Researcher: An arginine on the target, a DUF4360 domain-containing protein from Actinomadura, meets both an aspartate and a phenylalanine of this 63-residue minibinder.

Target: MMNAGHTAITALSAALVLTPLPASADADVPPPGSVSVALTTLSGSGCPQGTVMIDSRVESFTVRYSNYRAMAGVDQPPRSFRKSCSGGLKVSHPPEFTYGIMKVKQEGYGELQDGASGSMRSAFSHPGAPAGKGSEHVIQGPYFHNWQFIDQSDVPEVPVKPCDSPSTITLATEMRIDAGTSDNSKTSYMVLDDVDNDPGSTYHFYWKHC

Starting binder: MKAKYSVKRIIDPETGEPVIEVSDEDDFAIIQVEMKDIDGAEELLENDPQELGEKALKYHQSQ

Modelled complex:
């Protein structure tokens, strides 16, 4: 007496259900629209009230200046001139993330006569990033071009804000023009940010999970 | 030898909260700290701005 049970093996094709990972739960960066940067305080001759705007994105924020111009020469005594700007910022972001600043790119335009020079000093600080002297970039005349200064850290060396510390940033810039030995009948100048609409000063976040 | 720091008080125009700005010897701003976070800051601002600058930096570093 044969009991032949046919076991029909239904080949279950395991359909790979590709569930998209939730961007906010597993992403290396905050979700789009979850990061904003607000200006709290502003001080200095390079950033009069009402002349600074901030555009923020997850990857970076950009500070736009509409009146940050330093010049020296015949139409601008004395022969050396300085403008500066400092500001306090507050960063809004999801609490499971913290940040550092890994790169700063500053752009503008300048016309420096032969024998003149211009310089740009910039720094930032936040909790976990030591307050320091920042960086300085110098252009020797003759120079009649857009300029760009980039300060960048290697990722393992980026200071990170402690997760329980306030999400604040202090920014500081200084622009200096020295007419030097240049022609007394001519001016030299630099402008941070220019009329061509992009970009001003861009600060790139390095995000980390708490 | 110049003073190591200079300090000034800035008012946040939206909240009215006073902030201490500390600058280096070249008058370049290095930090801003809310004045309420530094014990005795109003007296120090008038009487010993070097000590106020040092306290503000220590507070910042402790964050």
């Amino acid at each position: 007496m044969m009991n032949a049970g046919h076991t029909a093996i239904t080949a279950l094709s395991a359909a790979l259900v590709l569930t998209p990972l939730p961007a906010s739960a597993d992403a290396d960066v905050p979700p789009p629209g979850s990061v904003s940067v607000a200006l709290t305080t502003l001080s200095g001759s390079g950033c009069p009230q009402g002349t600074v705007m901030i555009d923020s994105r997850v990857e970076s924020f950009t500070v736009r200046y509409s009146n940050y111009r330093a010049m020296a020469g015949v139409d601008q005594p004395p022969r050396s001139f300085r403008k500066s700007c400092s500001g306090g910022l507050k960063v809004s972001h999801p609490p499971e993330f913290t940040y550092g600043i890994m790169k700063v790119k500053q752009e503008g335009y300048g016309e420096l006569q032969d024998g003149a020079s211009g310089s740009m000093r910039s720094a930032f600080s936040h909790p976990g990033a030591p307050a320091g002297k920042g960086s300085e970039h110098v252009i020797q005349g003759p120079y009649f071009h857009n300029w760009q200064f980039i300060d960048q850290s290697d990722v393992p060396e980026v200071p990170v804000k402690p997760c329980d510390s306030p999400s604040t940033i202090t920014l500081a810039t200084e622009m200096r023009i020295d007419a030097g030995t240049s022609d007394n009948s001519k001016t030299s100048y630099m402008v941070l940010d220019d009329v061509d609409n992009d970009p001003g000063s861009t600060y790139h976040f390095y995000w980390k999970h708490c | 030898m110049k003073a190591k720091y200079s300090v000034k008080r800035i008012i946040d125009p939206e909240t009215g909260e006073p902030v201490i700005e500390v600058s280096d010897e070249d008058d370049f701003a290095i930090i801003q700290v809310e004045m309420k976070d530094i014990d005795g800051a109003e007296e120090l601002l008038e009487n010993d701005p070097q000590e106020l600058g040092e306290k503000a930096l220590k507070y910042h570093q402790s964050q």

How are the variants judged?

Modeller: Each is compared with the template, the best design so far. All structures and effects are computed predictions, not measurements.

Researcher: The binder's F28 lies in a loop against target R121, S122, A123, A172, T173 and E174. What does F28K do?

Modeller: It is predicted to be harmful. The variant has no reliable placement, probably because a flexible, charged lysine cannot cover that patch as a flat ring does.

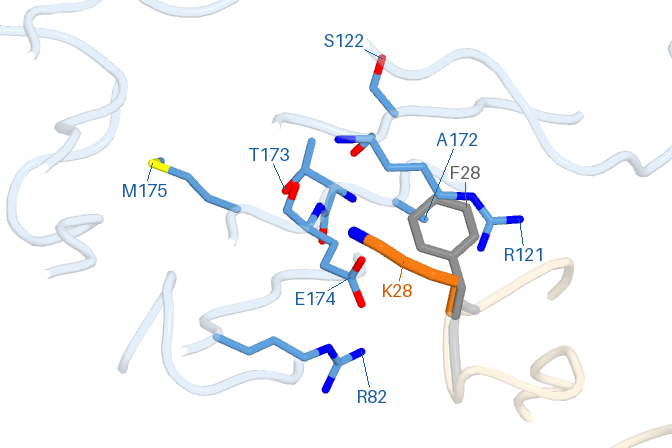
F28K overlaid on the template's pose near target R121 and E174, with the old side chain gray, the new orange and target residues blue. Each close-up shows one of several predicted models, with close polar atoms joined by dashes; the text goes by what most predictions agree on, which may be fewer bonds.

Researcher: V19, in the binder's second strand, grazes target T41. What about V19L?

Modeller: Predicted binding is weaker, with no dependable pose. So faint a contact explains little, though valine generally suits strands better.

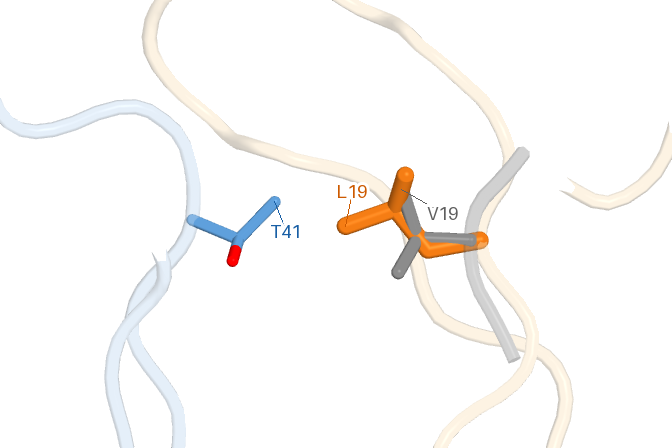
V19L overlaid on the template's pose beside target T41.

Researcher: Third-strand Q32 hydrogen-bonds to target T41 and the G88 backbone, and through its own backbone to T170. And Q32F?

Modeller: That is a predicted loss. The binder's position becomes uncertain, perhaps because the ring adds bulk and cannot make glutamine's side-chain bonds.

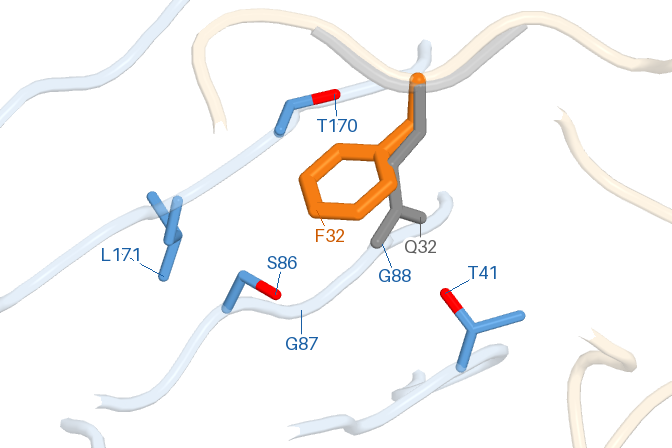
Q32F overlaid on the template's pose near target T41, G88 and T170.

Researcher: D26R comes with Q63Y, both in loops. D26 skims target R82, R121 and E174, while Q63 rests on P127 and bonds through its backbone to S165.

Modeller: This variant is less likely to bind, by the model. No clear pose emerges, and neither substitution can be blamed alone.

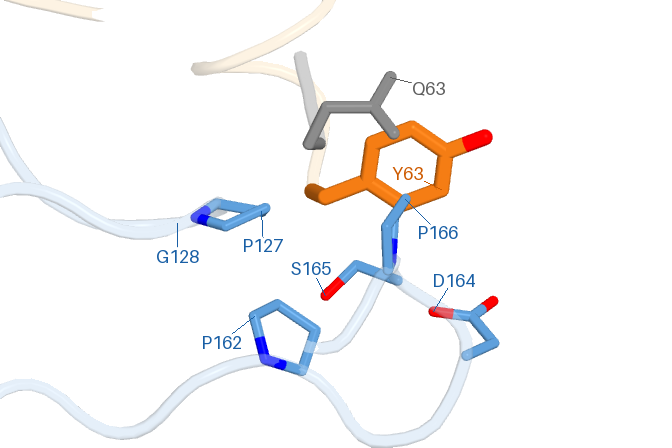
Q63Y near target P127, S165 and P166.

Researcher: I30, in the third strand, makes a backbone hydrogen bond to target S125. How does I30L fare?

Modeller: It is predicted to be helpful and enters the template. L30 keeps that bond and reaches target G132, while the binder's F28 gains contact with K133 and its H60 with P127. Leucine's different branching may let the surfaces settle together.

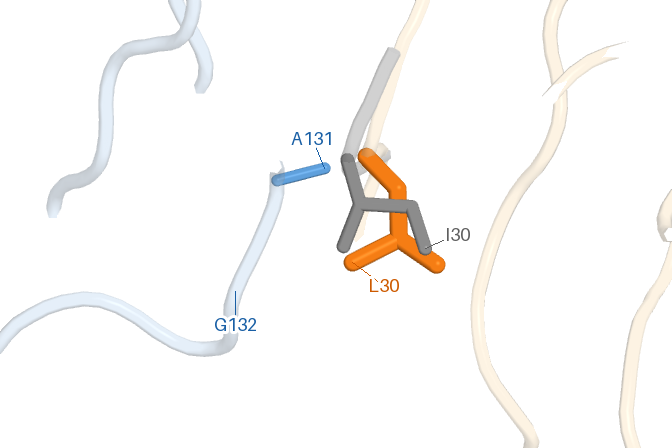
I30L beside target A131 and G132.

Researcher: What about D26R with L57Y? D26 now brushes target R82, K133 and E174, and L57, in the second helix, just reaches A131.

Modeller: The pair is predicted to diminish binding and lacks a trustworthy pose. Both losing pairs share D26R, suggesting repulsion from nearby positive target residues, but no variant isolates it.

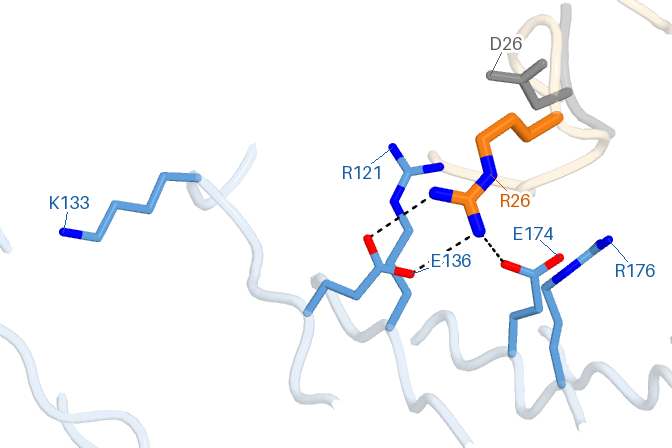
D26R near target R121, K133 and E174.

Researcher: First-strand D12 sits against target T40. What follows from D12L?

Modeller: Predicted binding is stronger, so this becomes the template. L12 contacts both T40 and T41, although the binder's V19 loses contact with T41. These threonines may prefer an uncharged neighbour.

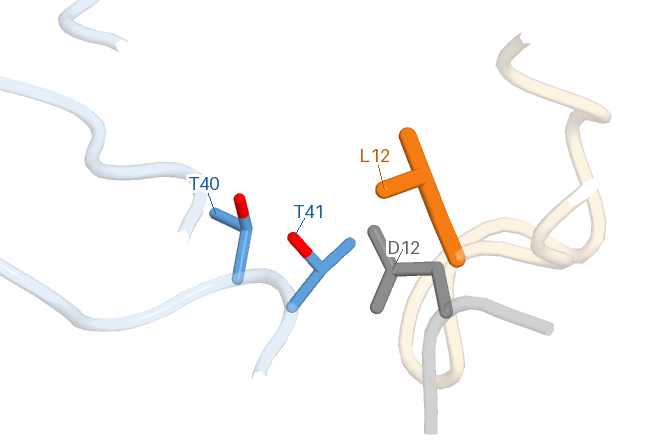
D12L beside target T40 and T41.

Researcher: Q32 now hydrogen-bonds to target T41 and T170, and also leans on T170. What about Q32L?

Modeller: It brings a large predicted loss. Leucine retains both T170 contacts, but the bond to T41 goes, as does the binder's I10 contact with T41. The glutamine amide appears to secure this region.

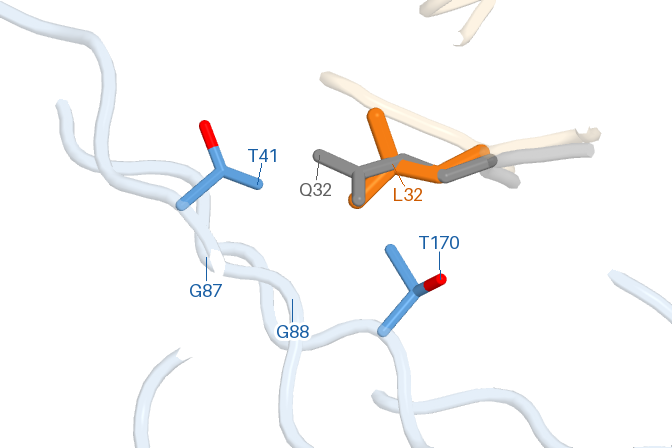
Q32L among target T41, G88 and T170.

Researcher: Its strand neighbour I31 lightly touches target S125, A131 and T170. And I31Y?

Modeller: Predicted binding is far weaker, with no settled placement. Those light contacts don't explain it, though tyrosine may be too large here.

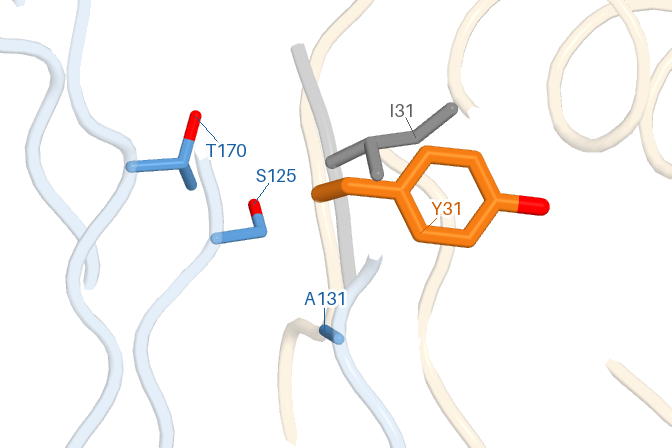
I31Y near target S125, A131 and T170.

Researcher: K8, in the first strand, hydrogen-bonds to target S43. What does K8E do?

Modeller: It is predicted to be very harmful, leaving the pose unresolved. Glutamate is shorter, oppositely charged and unable to donate lysine's hydrogen bond, any of which might matter.

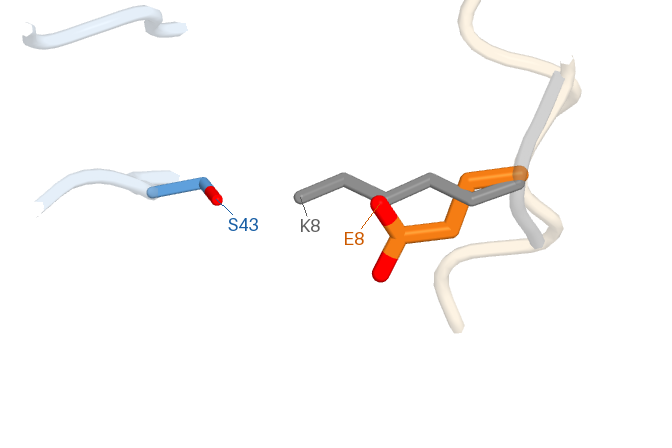
K8E overlaid on the template's pose beside target S43.

Researcher: Take A29L with Q32E. Loop residue A29 grazes target S86 and A172, and Q32 holds T41 and T170.

Modeller: The variant is much less likely to bind, by the model, and cannot be placed reliably. Crowding by leucine or burial of glutamate's charge could be responsible.

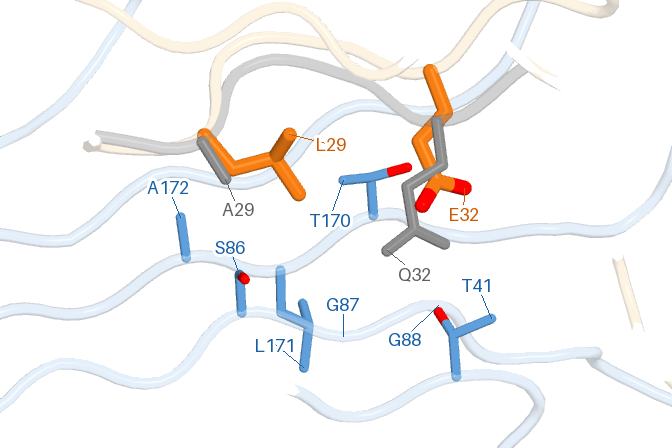
Q32E and A29L near target T41, S86, T170 and A172.

Researcher: What about P13Y with Q63I? Loop residue P13 hardly meets target T40, while Q63 contacts P127 and S165.

Modeller: Together they give a large predicted gain and join the template. Y13 lies against target L39, T40 and T41, pairs backbone to backbone with T40 and hydrogen-bonds to the L42 backbone. I63 keeps the old contacts and adds P166. The binder's D27 loses its salt bridge to R82, and its H60 a bond to the A129 backbone. Replacing proline frees a backbone NH, and isoleucine plausibly suits the target's prolines, but their contributions cannot be separated.

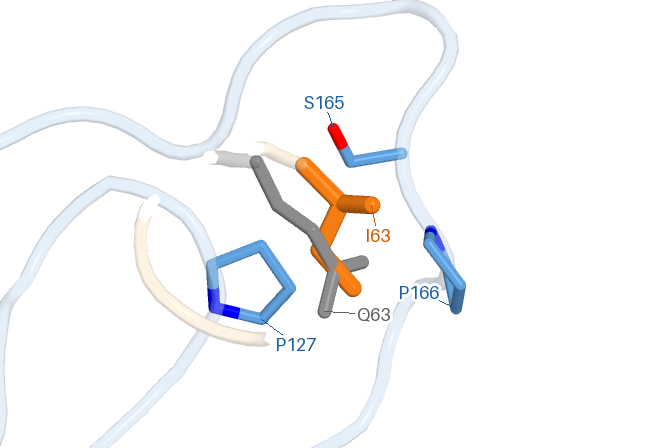
Q63I beside target P127, S165 and P166.

Researcher: In this template, L12 only brushes target T40 and T41. How about L12N?

Modeller: It is predicted to boost binding and is carried forward. N12 rests against T40. Like leucine it avoids aspartate's charge, and its smaller, polar side chain may fit better beside the binder's Y13.

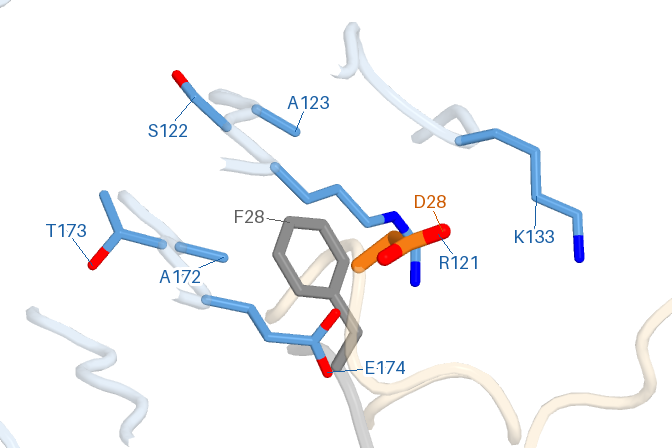
F28D overlaid on the template's pose near target R121, A123 and E174.

Researcher: Before L12N is added, the template is also the basis for F28D, replacing the ring that covers target R121 to A123 and A172 to E174. How does that compare?

Modeller: Predicted binding is much weaker, so F28 stays. No convincing pose remains. Since both charges lose here, the patch probably needs a broad, nonpolar partner.

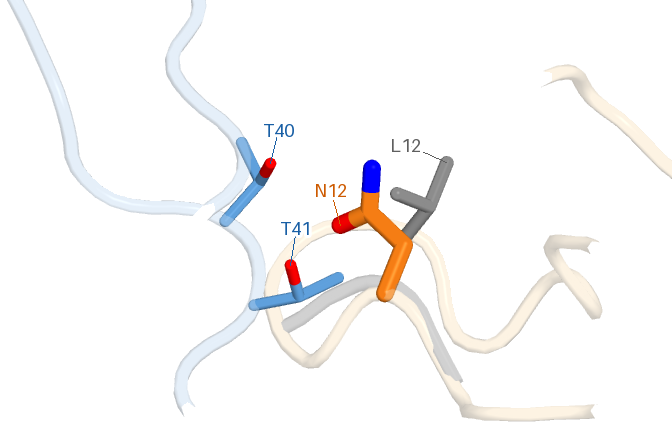
L12N beside target T40 and T41.

Researcher: With N12 in place, loop residue E14 skims target A38, L39 and T40. And E14I?

Modeller: It is predicted to be harmless, without a gain, so the template stays. Isoleucine touches the same residues just as lightly, suggesting a peripheral position. Elsewhere, the binder's H60 loses its bond to the H126 backbone.

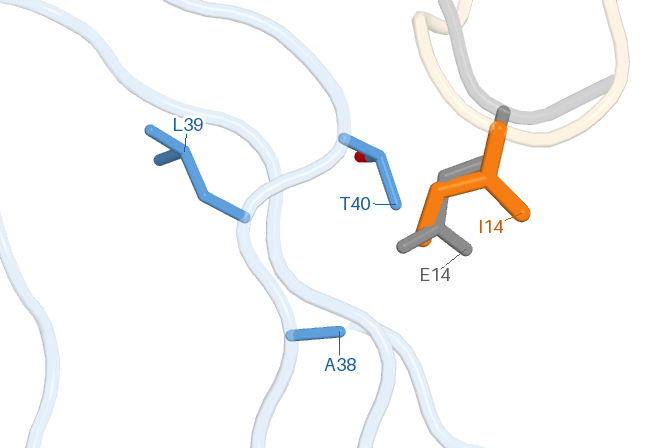
E14I near target A38, L39 and T40.

Researcher: What about E25D with H60Y? Loop residue E25 has no lasting target contact. H60, in the second helix, lies against target H126 and P127 and bonds to the H126 backbone.

Modeller: Predicted binding is about the same, and neither substitution is kept. D25 still has no steady partner. Y60 preserves histidine's contacts and adds target S125 and P130, while the binder's D26 gains a salt bridge to R176 but approaches the like-charged E174. These effects may offset one another.

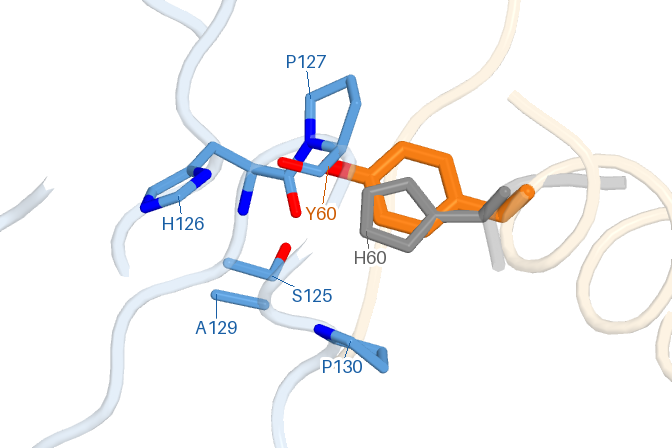
H60Y among target S125, H126, P127 and P130.

Researcher: Which design comes out best overall?

Modeller: The one carrying D12N, P13Y, I30L and Q63I, with far stronger predicted binding than the start and a confidently modelled interface.

Final binder: MKAKYSVKRIINYETGEPVIEVSDEDDFALIQVEMKDIDGAEELLENDPQELGEKALKYHQSI

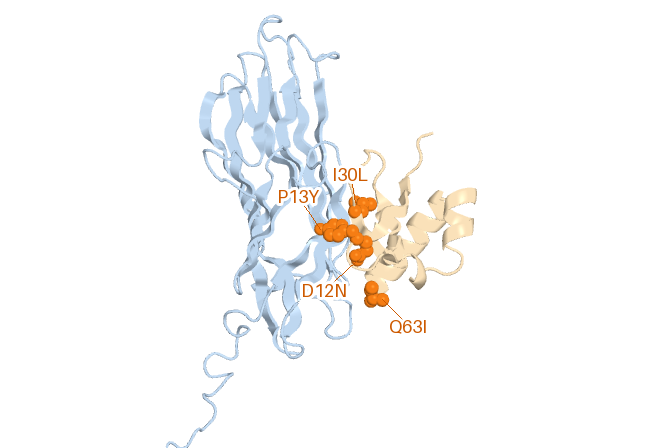
The final complex, with the target pale blue, the binder pale orange and side chains that differ from the start as orange spheres.

Researcher: What does this target want from a binder?

Modeller: The predictions favor an aromatic F28 over the target patch around R121 and A172, with hydrogen bonds from the binder's K8 to S43 and its Q32 to T41. They favor leucine at binder position 30, bonded through its backbone to target S125, and an uncharged residue at 12, preferably asparagine when Y13 is present. Y13 along target L39 to T41 and I63 against P127 and P166 are favored as a pair. On the binder, they argue against charge at 28, glutamate at 8, nonpolar replacements at 32, and the bulkier leucine at 19 or tyrosine at 31.